What a nanobody needs to bind Protein YobA

A phenylalanine on a loop of Protein YobA, from Burkholderiaceae, is the most distinctive residue of this site: several side chains of the starting nanobody gather around its ring. All the structures and binding effects here come from computation, not measurement.

The target sequence is MLCAAALFVAQSAGAHVFPSQREPAAGSTVSAPAQVTITFDGPLEPAFSTLTVTDAAGKPVSAGNASIDAQQPDVISAPLRALAAGHYTVHWVAVASDGHRTHGDYSFDVK

The starting binder is QVQLQESGGGLVQAGGSLRLSCAASGNISSIKNMGWYRQAPGKEREFVAAIFEDGDTLYADSVKGRFTISRDNAKNTVYLQMNSLKPEDTAVYYCASSPPGYWGQGTQVTVSS

Co-folded model of the target and the binder:
């Protein structure tokens, strides 16, 4: 009687994180915000996770470095200069706790 | 535990070039991403460049087009080629890894006008 040994290949699934909430929301039209905030569906590594915002001409409009509060490791934010009415693009890079990177962009308008 | 050792810092005239090296040793099989931060006197430490496990790179806007990060996996070493240096590039440059987050002790870069 042969016992079939099931080969269980445990694949190392990468921890990838994606935005769960964005302030301002993607595609929204808002009064000029003082900052952009992204909440991810998991914690970020502070090293190499970044958040930048550019105007329609591609110029950076950040007023300082992006930051992650150690007490809220799934949230990254960046302060903004006073924004004129126009179209803005958010560029983000997120490094998960196991080092896997995700990235993307989205936009919002300022009225 | 990982040790990161920077080298290649020094004094250079504006417009000049330097190449920084960061050699990783210890339990390096756990490191996925490496990169560089810098800190000028009286300023917060700021991101400069990163190279990720898949070979993709990321640069701060202030250094794009002037700095190039690369990795030699056989030597467990990351390089930062810095061209067209400006006085505002003067800082202590720190190598970093993630995950886990390890930091080198820093190497001074001074760009004279």
């Amino acid at each position: 009687m042969l016992c079939a040994a099931a080969l269980f290949v445990a694949q190392s699934a990468g921890a990838h994180v994606f935005p769960s909430q964005r302030e301002p929301a993607a595609g929204s039209t808002v009064s000029a915000p003082a900052q952009v905030t992204i909440t991810f569906d998991g914690p970020l590594e502070p090293a190499f996770s970044t958040l930048t915002v550019t105007d329609a001409a591609g110029k950076p409009v950040s007023a300082g470095n992006a930051s992650i509060d150690a007490q809220q490791p799934d949230v990254i934010s960046a302060p903004l200069r006073a924004l004129a009415a126009g179209h803005y693009t958010v560029h983000w890079v997120a490094v998960a706790s196991d080092g896997h990177r995700t990235h993307g962009d989205y936009s919002f308008d300022v009225k | 535990q990982v040790q990161l050792q920077e080298s290649g810092g020094g004094l250079v005239q504006a417009g000049g070039s330097l190449r920084l090296s960061c050699a990783a040793s210890g339990n390096i099989s756990s490191i996925k991403n490496m990169g560089w931060y810098r800190q000028a006197p009286g300023k917060e430490r700021e991101f400069v460049a990163a190279i990720f496990e898949d070979g993709d790179t990321l640069y701060a806007d202030s250094v794009k087009g002037r700095f190039t990060i690369s990795r030699d996996n056989a030597k467990n070493t990351v390089y930062l080629q810095m061209n067209s240096l400006k006085p505002e590039d003067t800082a202590v440059y720190y190598c970093a890894s993630s995950p886990p987050g390890y930091w080198g002790q820093g190497t001074q870069v001074t760009v004279s006008s």

Numbering runs sequentially along each chain, not by an antibody scheme. The phenylalanine is the target's Phe48, flanked by Glu45, an Asp98–Gly99 loop, and strands carrying Thr50, Val93 and Arg101. Each mutant is made from, and compared with, the best design so far.

The binder's Pro99, in CDR3, rests against the target's Glu45, Asp98 and Gly99. Does Pro99Tyr weaken binding? Yes, it is predicted to. The tyrosine trades Glu45 for the target's Ser97, and the binder's Ser98 loses its hydrogen bond to Glu45 while gaining contact with the target's Ala47. Proline's compact, rigid ring probably helps shape this loop.

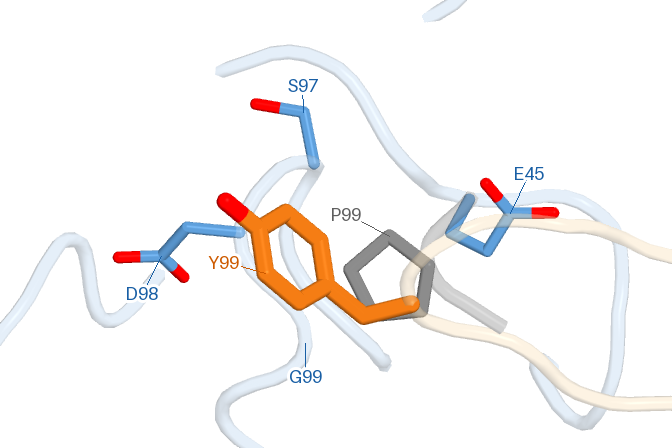
Pro99Tyr beside the target's Glu45, Ser97, Asp98 and Gly99, with the old side chain gray, the new one orange and target residues blue. Throughout, dashed lines are the polar contacts of just the one model drawn; the text follows the consensus of the predictions, so the two can differ.

The binder's Ala96, also in CDR3, grazes the target's Phe48. How does Ala96Trp alter the interaction? The predicted interaction is greatly diminished. No reliable pose emerges, perhaps because tryptophan needs space that Phe48 occupies.

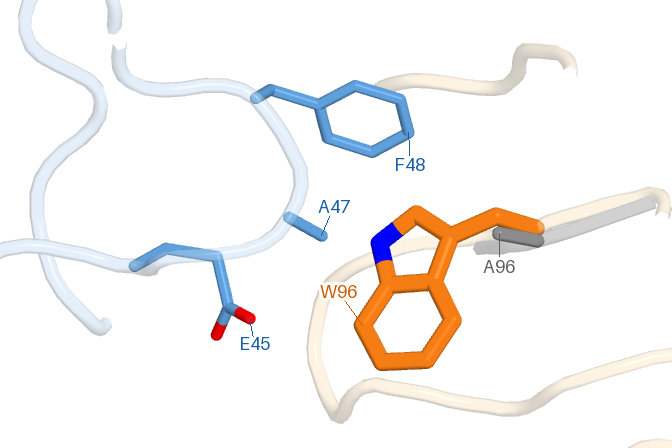
Ala96Trp near the target's Glu45, Ala47 and Phe48.

In CDR2, the binder's Phe52 lies against the target's Phe48 and Arg101. Would Phe52Arg make a stronger or a weaker candidate? Much weaker, the prediction suggests, with no convincing pose. Arginine would remove a well-fitted ring and put positive charge beside Arg101.

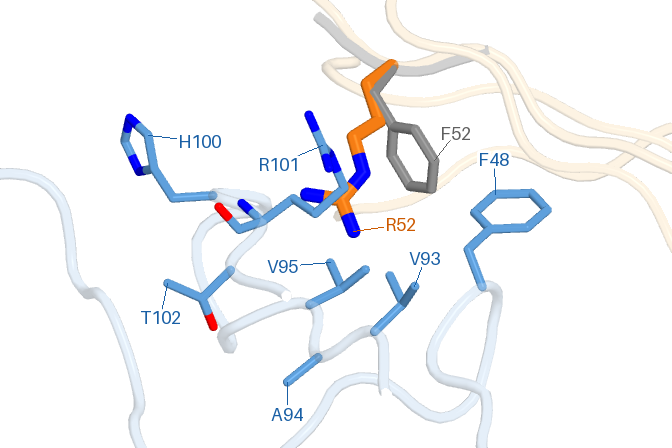
Phe52Arg laid onto the earlier pose, near the target's Phe48, Val93, Val95 and Arg101.

The binder's Pro99 touches two acidic target residues, Glu45 and Asp98. Is Pro99Arg a downgrade? Yes, a large one in the model, which cannot place the binder confidently. Complementary charge apparently does not replace proline's shape.

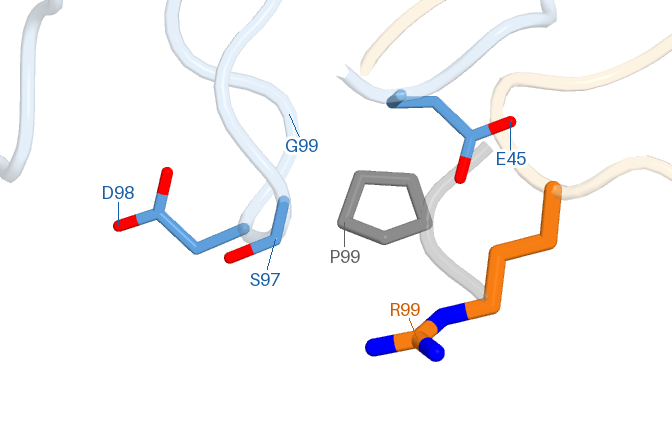
Pro99Arg beside the target's Glu45, Ser97, Asp98 and Gly99.

The binder's Lys32, in CDR1, leans on the target's Asp98 and Gly99, while its Ser98 hydrogen-bonds to Glu45 and touches Phe48. Do Lys32Gly and Ser98Leu together weaken binding? Yes, predicted binding falls sharply, leaving no trustworthy pose. Lost lysine contacts or crowding by leucine could be responsible.

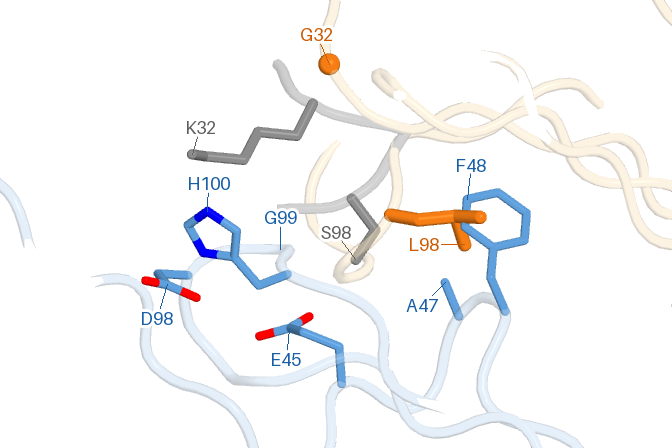
Ser98Leu and Lys32Gly laid onto the earlier pose, near the target's Glu45, Phe48, Asp98 and Gly99.

The binder's Leu58, in CDR2, covers the target's Thr50 and Val93. What does Leu58Asn do when paired with Ser98Pro, at the serine that bonds to Glu45? The computed interaction is much diminished, and the pose is uncertain. Proline may distort CDR3, though this pair cannot separate the two effects.

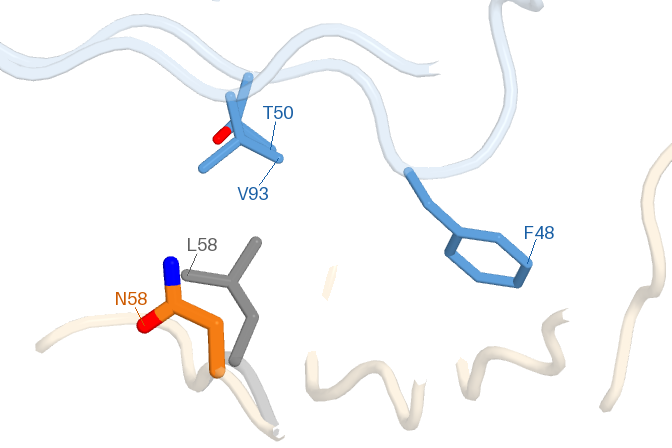
Leu58Asn laid onto the earlier pose, near the target's Phe48, Thr50 and Val93.

The binder's Gly35, in CDR1, just brushes the target's Phe48. Would Gly35Leu be stronger or weaker? Far weaker, by prediction, with no dependable pose. Glycine's lack of a side chain probably leaves room for the target's ring.

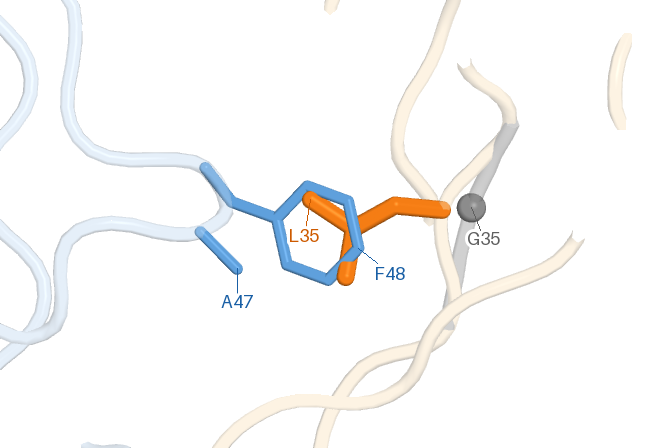
Gly35Leu laid onto the earlier pose, near the target's Ala47 and Phe48.

The binder's Ser30, in CDR1, has no lasting target contact, while its Leu58 touches Thr50 and Val93. Is Ser30Ile with Leu58Asn a downgrade? No, it is a predicted upgrade and becomes the best design so far. Asn58 hydrogen-bonds to the target's Thr50, and Ile30 makes no steady contact. The binder's Ala96 settles against Phe48, while its Ser98 loses the bond to Glu45. An amide plausibly suits threonine's hydroxyl, but neither substitution is tested alone. Both carry forward.

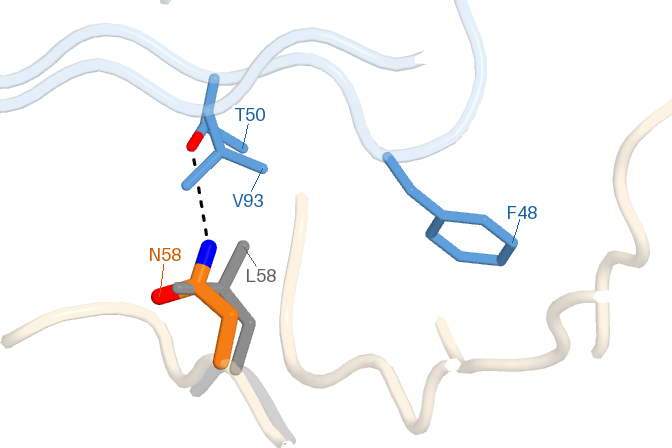
Leu58Asn beside the target's Phe48, Thr50 and Val93.

The binder's Ser98 still touches the target's Phe48. Does Ser98Arg weaken binding? Yes, severely in the prediction, and no clear pose remains. Despite the target's nearby Glu45, the position probably has room only for something small.

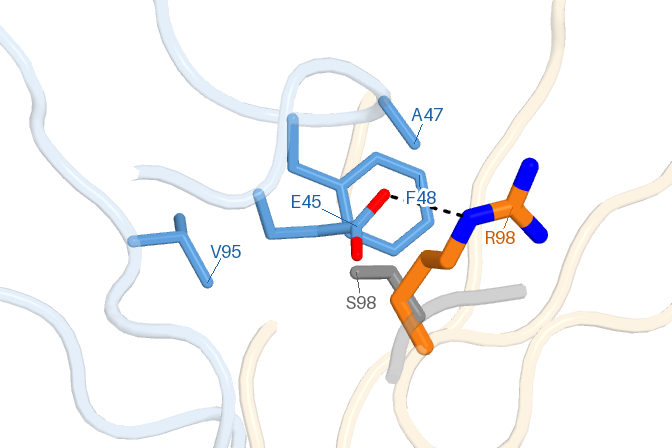
Ser98Arg near the target's Glu45, Ala47, Phe48 and Val95.

The binder's Pro99 now rests on the target's Ser97, Asp98 and Gly99. How does Pro99Asn alter the interaction? It is greatly diminished in the model. The binder adopts a different pose, with Asn99 only skimming the target's Asp41. Since a modestly sized replacement also fares poorly, proline's backbone constraint likely matters.

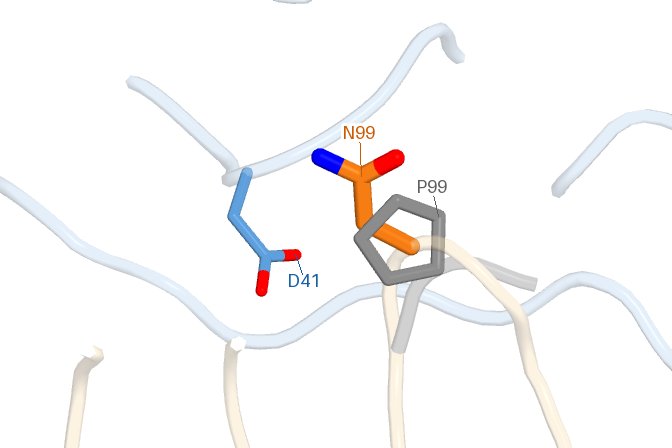
Pro99Asn near the target's Asp41, with the old binder laid onto the new pose.

The binder's Phe52 still bridges the target's Phe48 and Arg101. Would Phe52Trp be stronger or weaker? Much weaker, the calculation suggests. Tryptophan keeps both contacts and adds the target's Val93 and Val95, but the binder's Asn33 loses contact with Phe48 and its Asn58 loses the bond to Thr50. The larger ring seems to gain its contacts at its neighbors' expense.

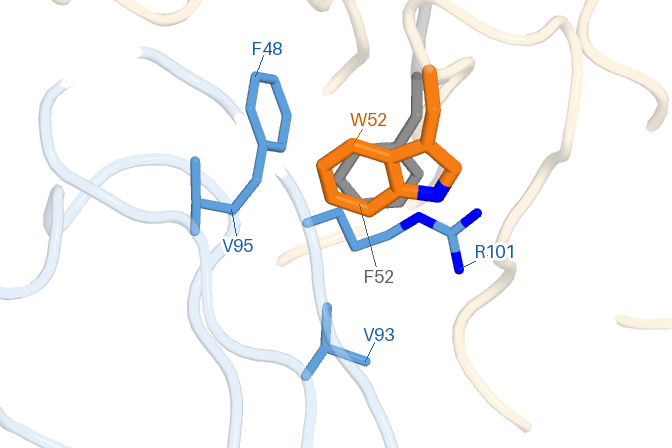
Phe52Trp among the target's Phe48, Val93, Val95 and Arg101.

The binder's Asp56, in CDR2, lies against the target's Arg101 and forms a salt bridge with it. Is Asp56Ile a downgrade? No, it is predicted to be essentially a lateral move, and it is not kept. Isoleucine still touches Arg101, and the binder's Phe52 gains contact with Val95. Nonpolar packing may offset the lost bridge, particularly as the binder's Asp54 also pairs with Arg101.

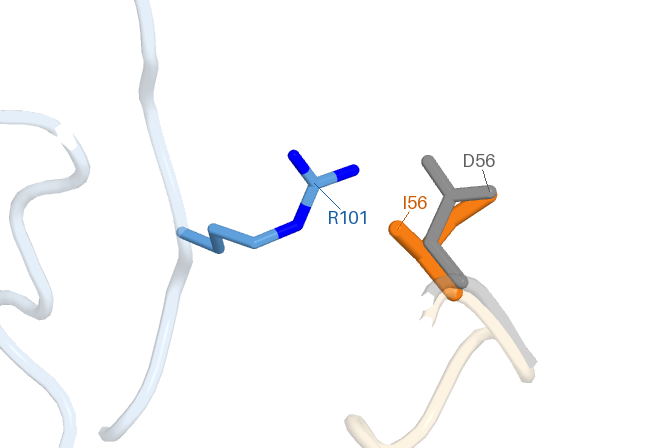
Asp56Ile beside the target's Arg101.

The binder's Gly35 grazes the target's Phe48, and its Pro99 meets the loop from Ser97 to Gly99. Do Gly35Val and Pro99Tyr together weaken binding? Yes, the predicted loss is large, with no credible pose. The tyrosine was unfavorable by itself earlier, and valine may add crowding near Phe48.

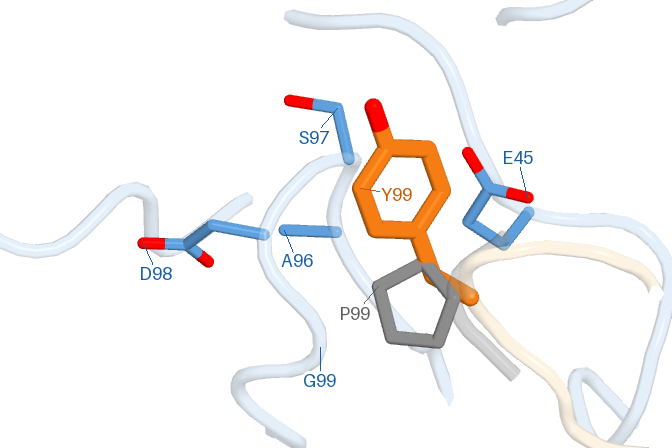
Pro99Tyr laid onto the earlier pose, near the target's Glu45, Ser97, Asp98 and Gly99.

In CDR3, the binder's Ser97 brushes the target's Phe48 and its Ser98 sits against that ring. How do Ser97Met and Ser98Tyr alter the interaction? The modelled interaction is much diminished. Met97 finds no steady contact, while Tyr98 touches the target's Glu45, Phe48, Val95, Ser97 and Gly99 and hydrogen-bonds to that Ser97's backbone. The pose shifts, however: the binder's Tyr37 loses its packing and hydrogen bond with Phe48, and its Lys32 loses a bond to Asp98's backbone. The added bulk may pry the binder from its seat.

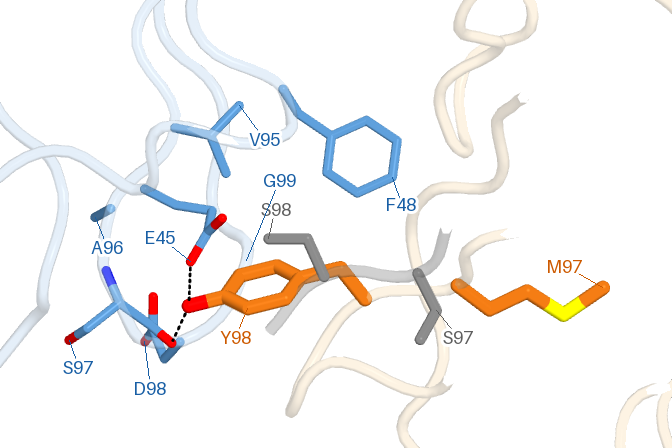
Ser98Tyr and Ser97Met near the target's Glu45, Phe48, Val95, Ser97 and Gly99.

The binder's Ala50, in CDR2, presses on the target's Phe48, which its Ser97 touches only lightly. Would Ala50Pro with Ser97Tyr be stronger or weaker? Far weaker, it is predicted, and no firm pose appears. Proline could disturb the strand beside Phe48, or tyrosine could disrupt CDR3.

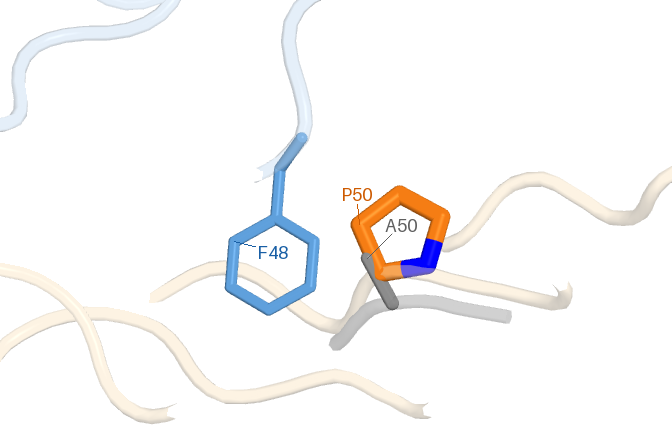
Ala50Pro laid onto the earlier pose, beside the target's Phe48.

The binder's Gly35 and Ala96 both border the target's Phe48, the alanine more closely. Is Gly35Ser with Ala96Val a downgrade? Yes, a large predicted one. In a different pose, Ser35 grazes the target's Pro79 and Val96 its Ser67. Even small additions, at least together, seem to overfill the space for Phe48.

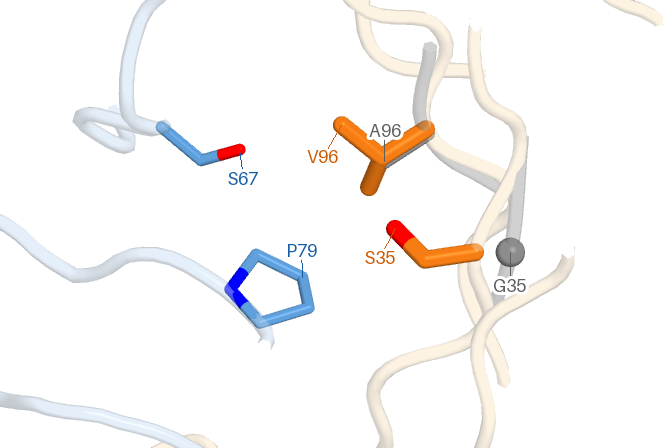
Ala96Val and Gly35Ser near the target's Ser67 and Pro79, with the old binder laid onto the new pose.

The binder's Pro100, in CDR3, has no lasting target contact. Does Pro100Arg weaken binding? No, it is predicted to strengthen it, and this mutant becomes the best design so far. Arg100 hydrogen-bonds through its backbone to the target's Glu45, and the binder's Phe52 gains contact with Val93. The binder's Lys32 gives up its bond to Asp98's backbone, and its Pro99 leaves the target's Ser97. Proline lacks a backbone NH, so supplying one may matter more than arginine's charge.

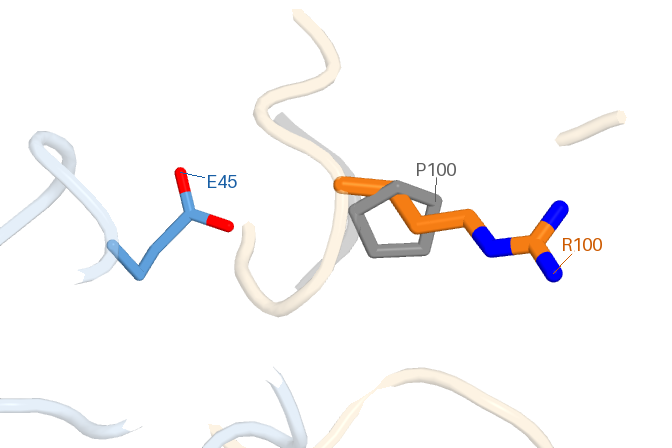
Pro100Arg beside the target's Glu45.

The binder's Phe52 now touches the target's Phe48, Val93 and Arg101, and the adjacent Glu53 skims the target's His100. How do Phe52Leu and Glu53Lys alter the interaction? The predicted interaction is greatly diminished, with no reliable pose. Leucine may fit less well than the flat ring, or lysine may be unwelcome near Arg101.

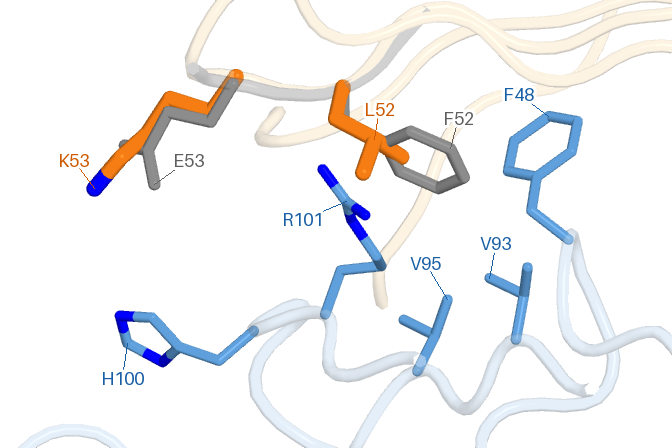
Phe52Leu and Glu53Lys laid onto the earlier pose, near the target's Phe48, Val93, His100 and Arg101.

The best design overall carries Ser30Ile, Leu58Asn and Pro100Arg. It is predicted to bind far better than the starting nanobody, with a confidently modelled interface.

Its sequence is QVQLQESGGGLVQAGGSLRLSCAASGNISIIKNMGWYRQAPGKEREFVAAIFEDGDTNYADSVKGRFTISRDNAKNTVYLQMNSLKPEDTAVYYCASSPRGYWGQGTQVTVSS

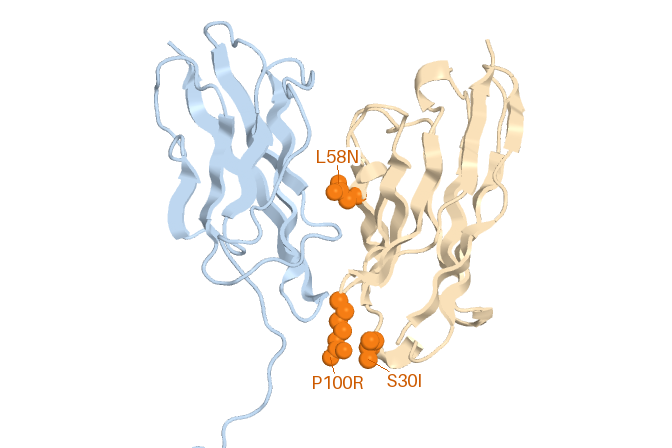
The final complex, with the target pale blue, the binder pale orange and side chains that differ from the start as orange spheres.

The predictions favor, above all, a snug pocket for the target's Phe48. The binder lines it with aromatic Tyr37, Phe47 and Phe52, along with Asn33 and the small Gly35, Ala50, Ala96 and Ser98. Tyr37 and Asn33 also hydrogen-bond to the target's backbone, at Phe48 and Gly99 respectively.

Around that pocket, the favored binder sets Lys32 and a rigid Pro99 against the target's Asp98–Gly99 loop, offers Glu45 a backbone hydrogen bond from position 100, and meets Thr50 with polar Asn58. Its Asp54 and Asp56 pair with the target's Arg101, although isoleucine does about as well at 56. The predictions argue against adding bulk around Phe48 or replacing the binder's Phe52 or Pro99, even when the new side chain touches more of the target.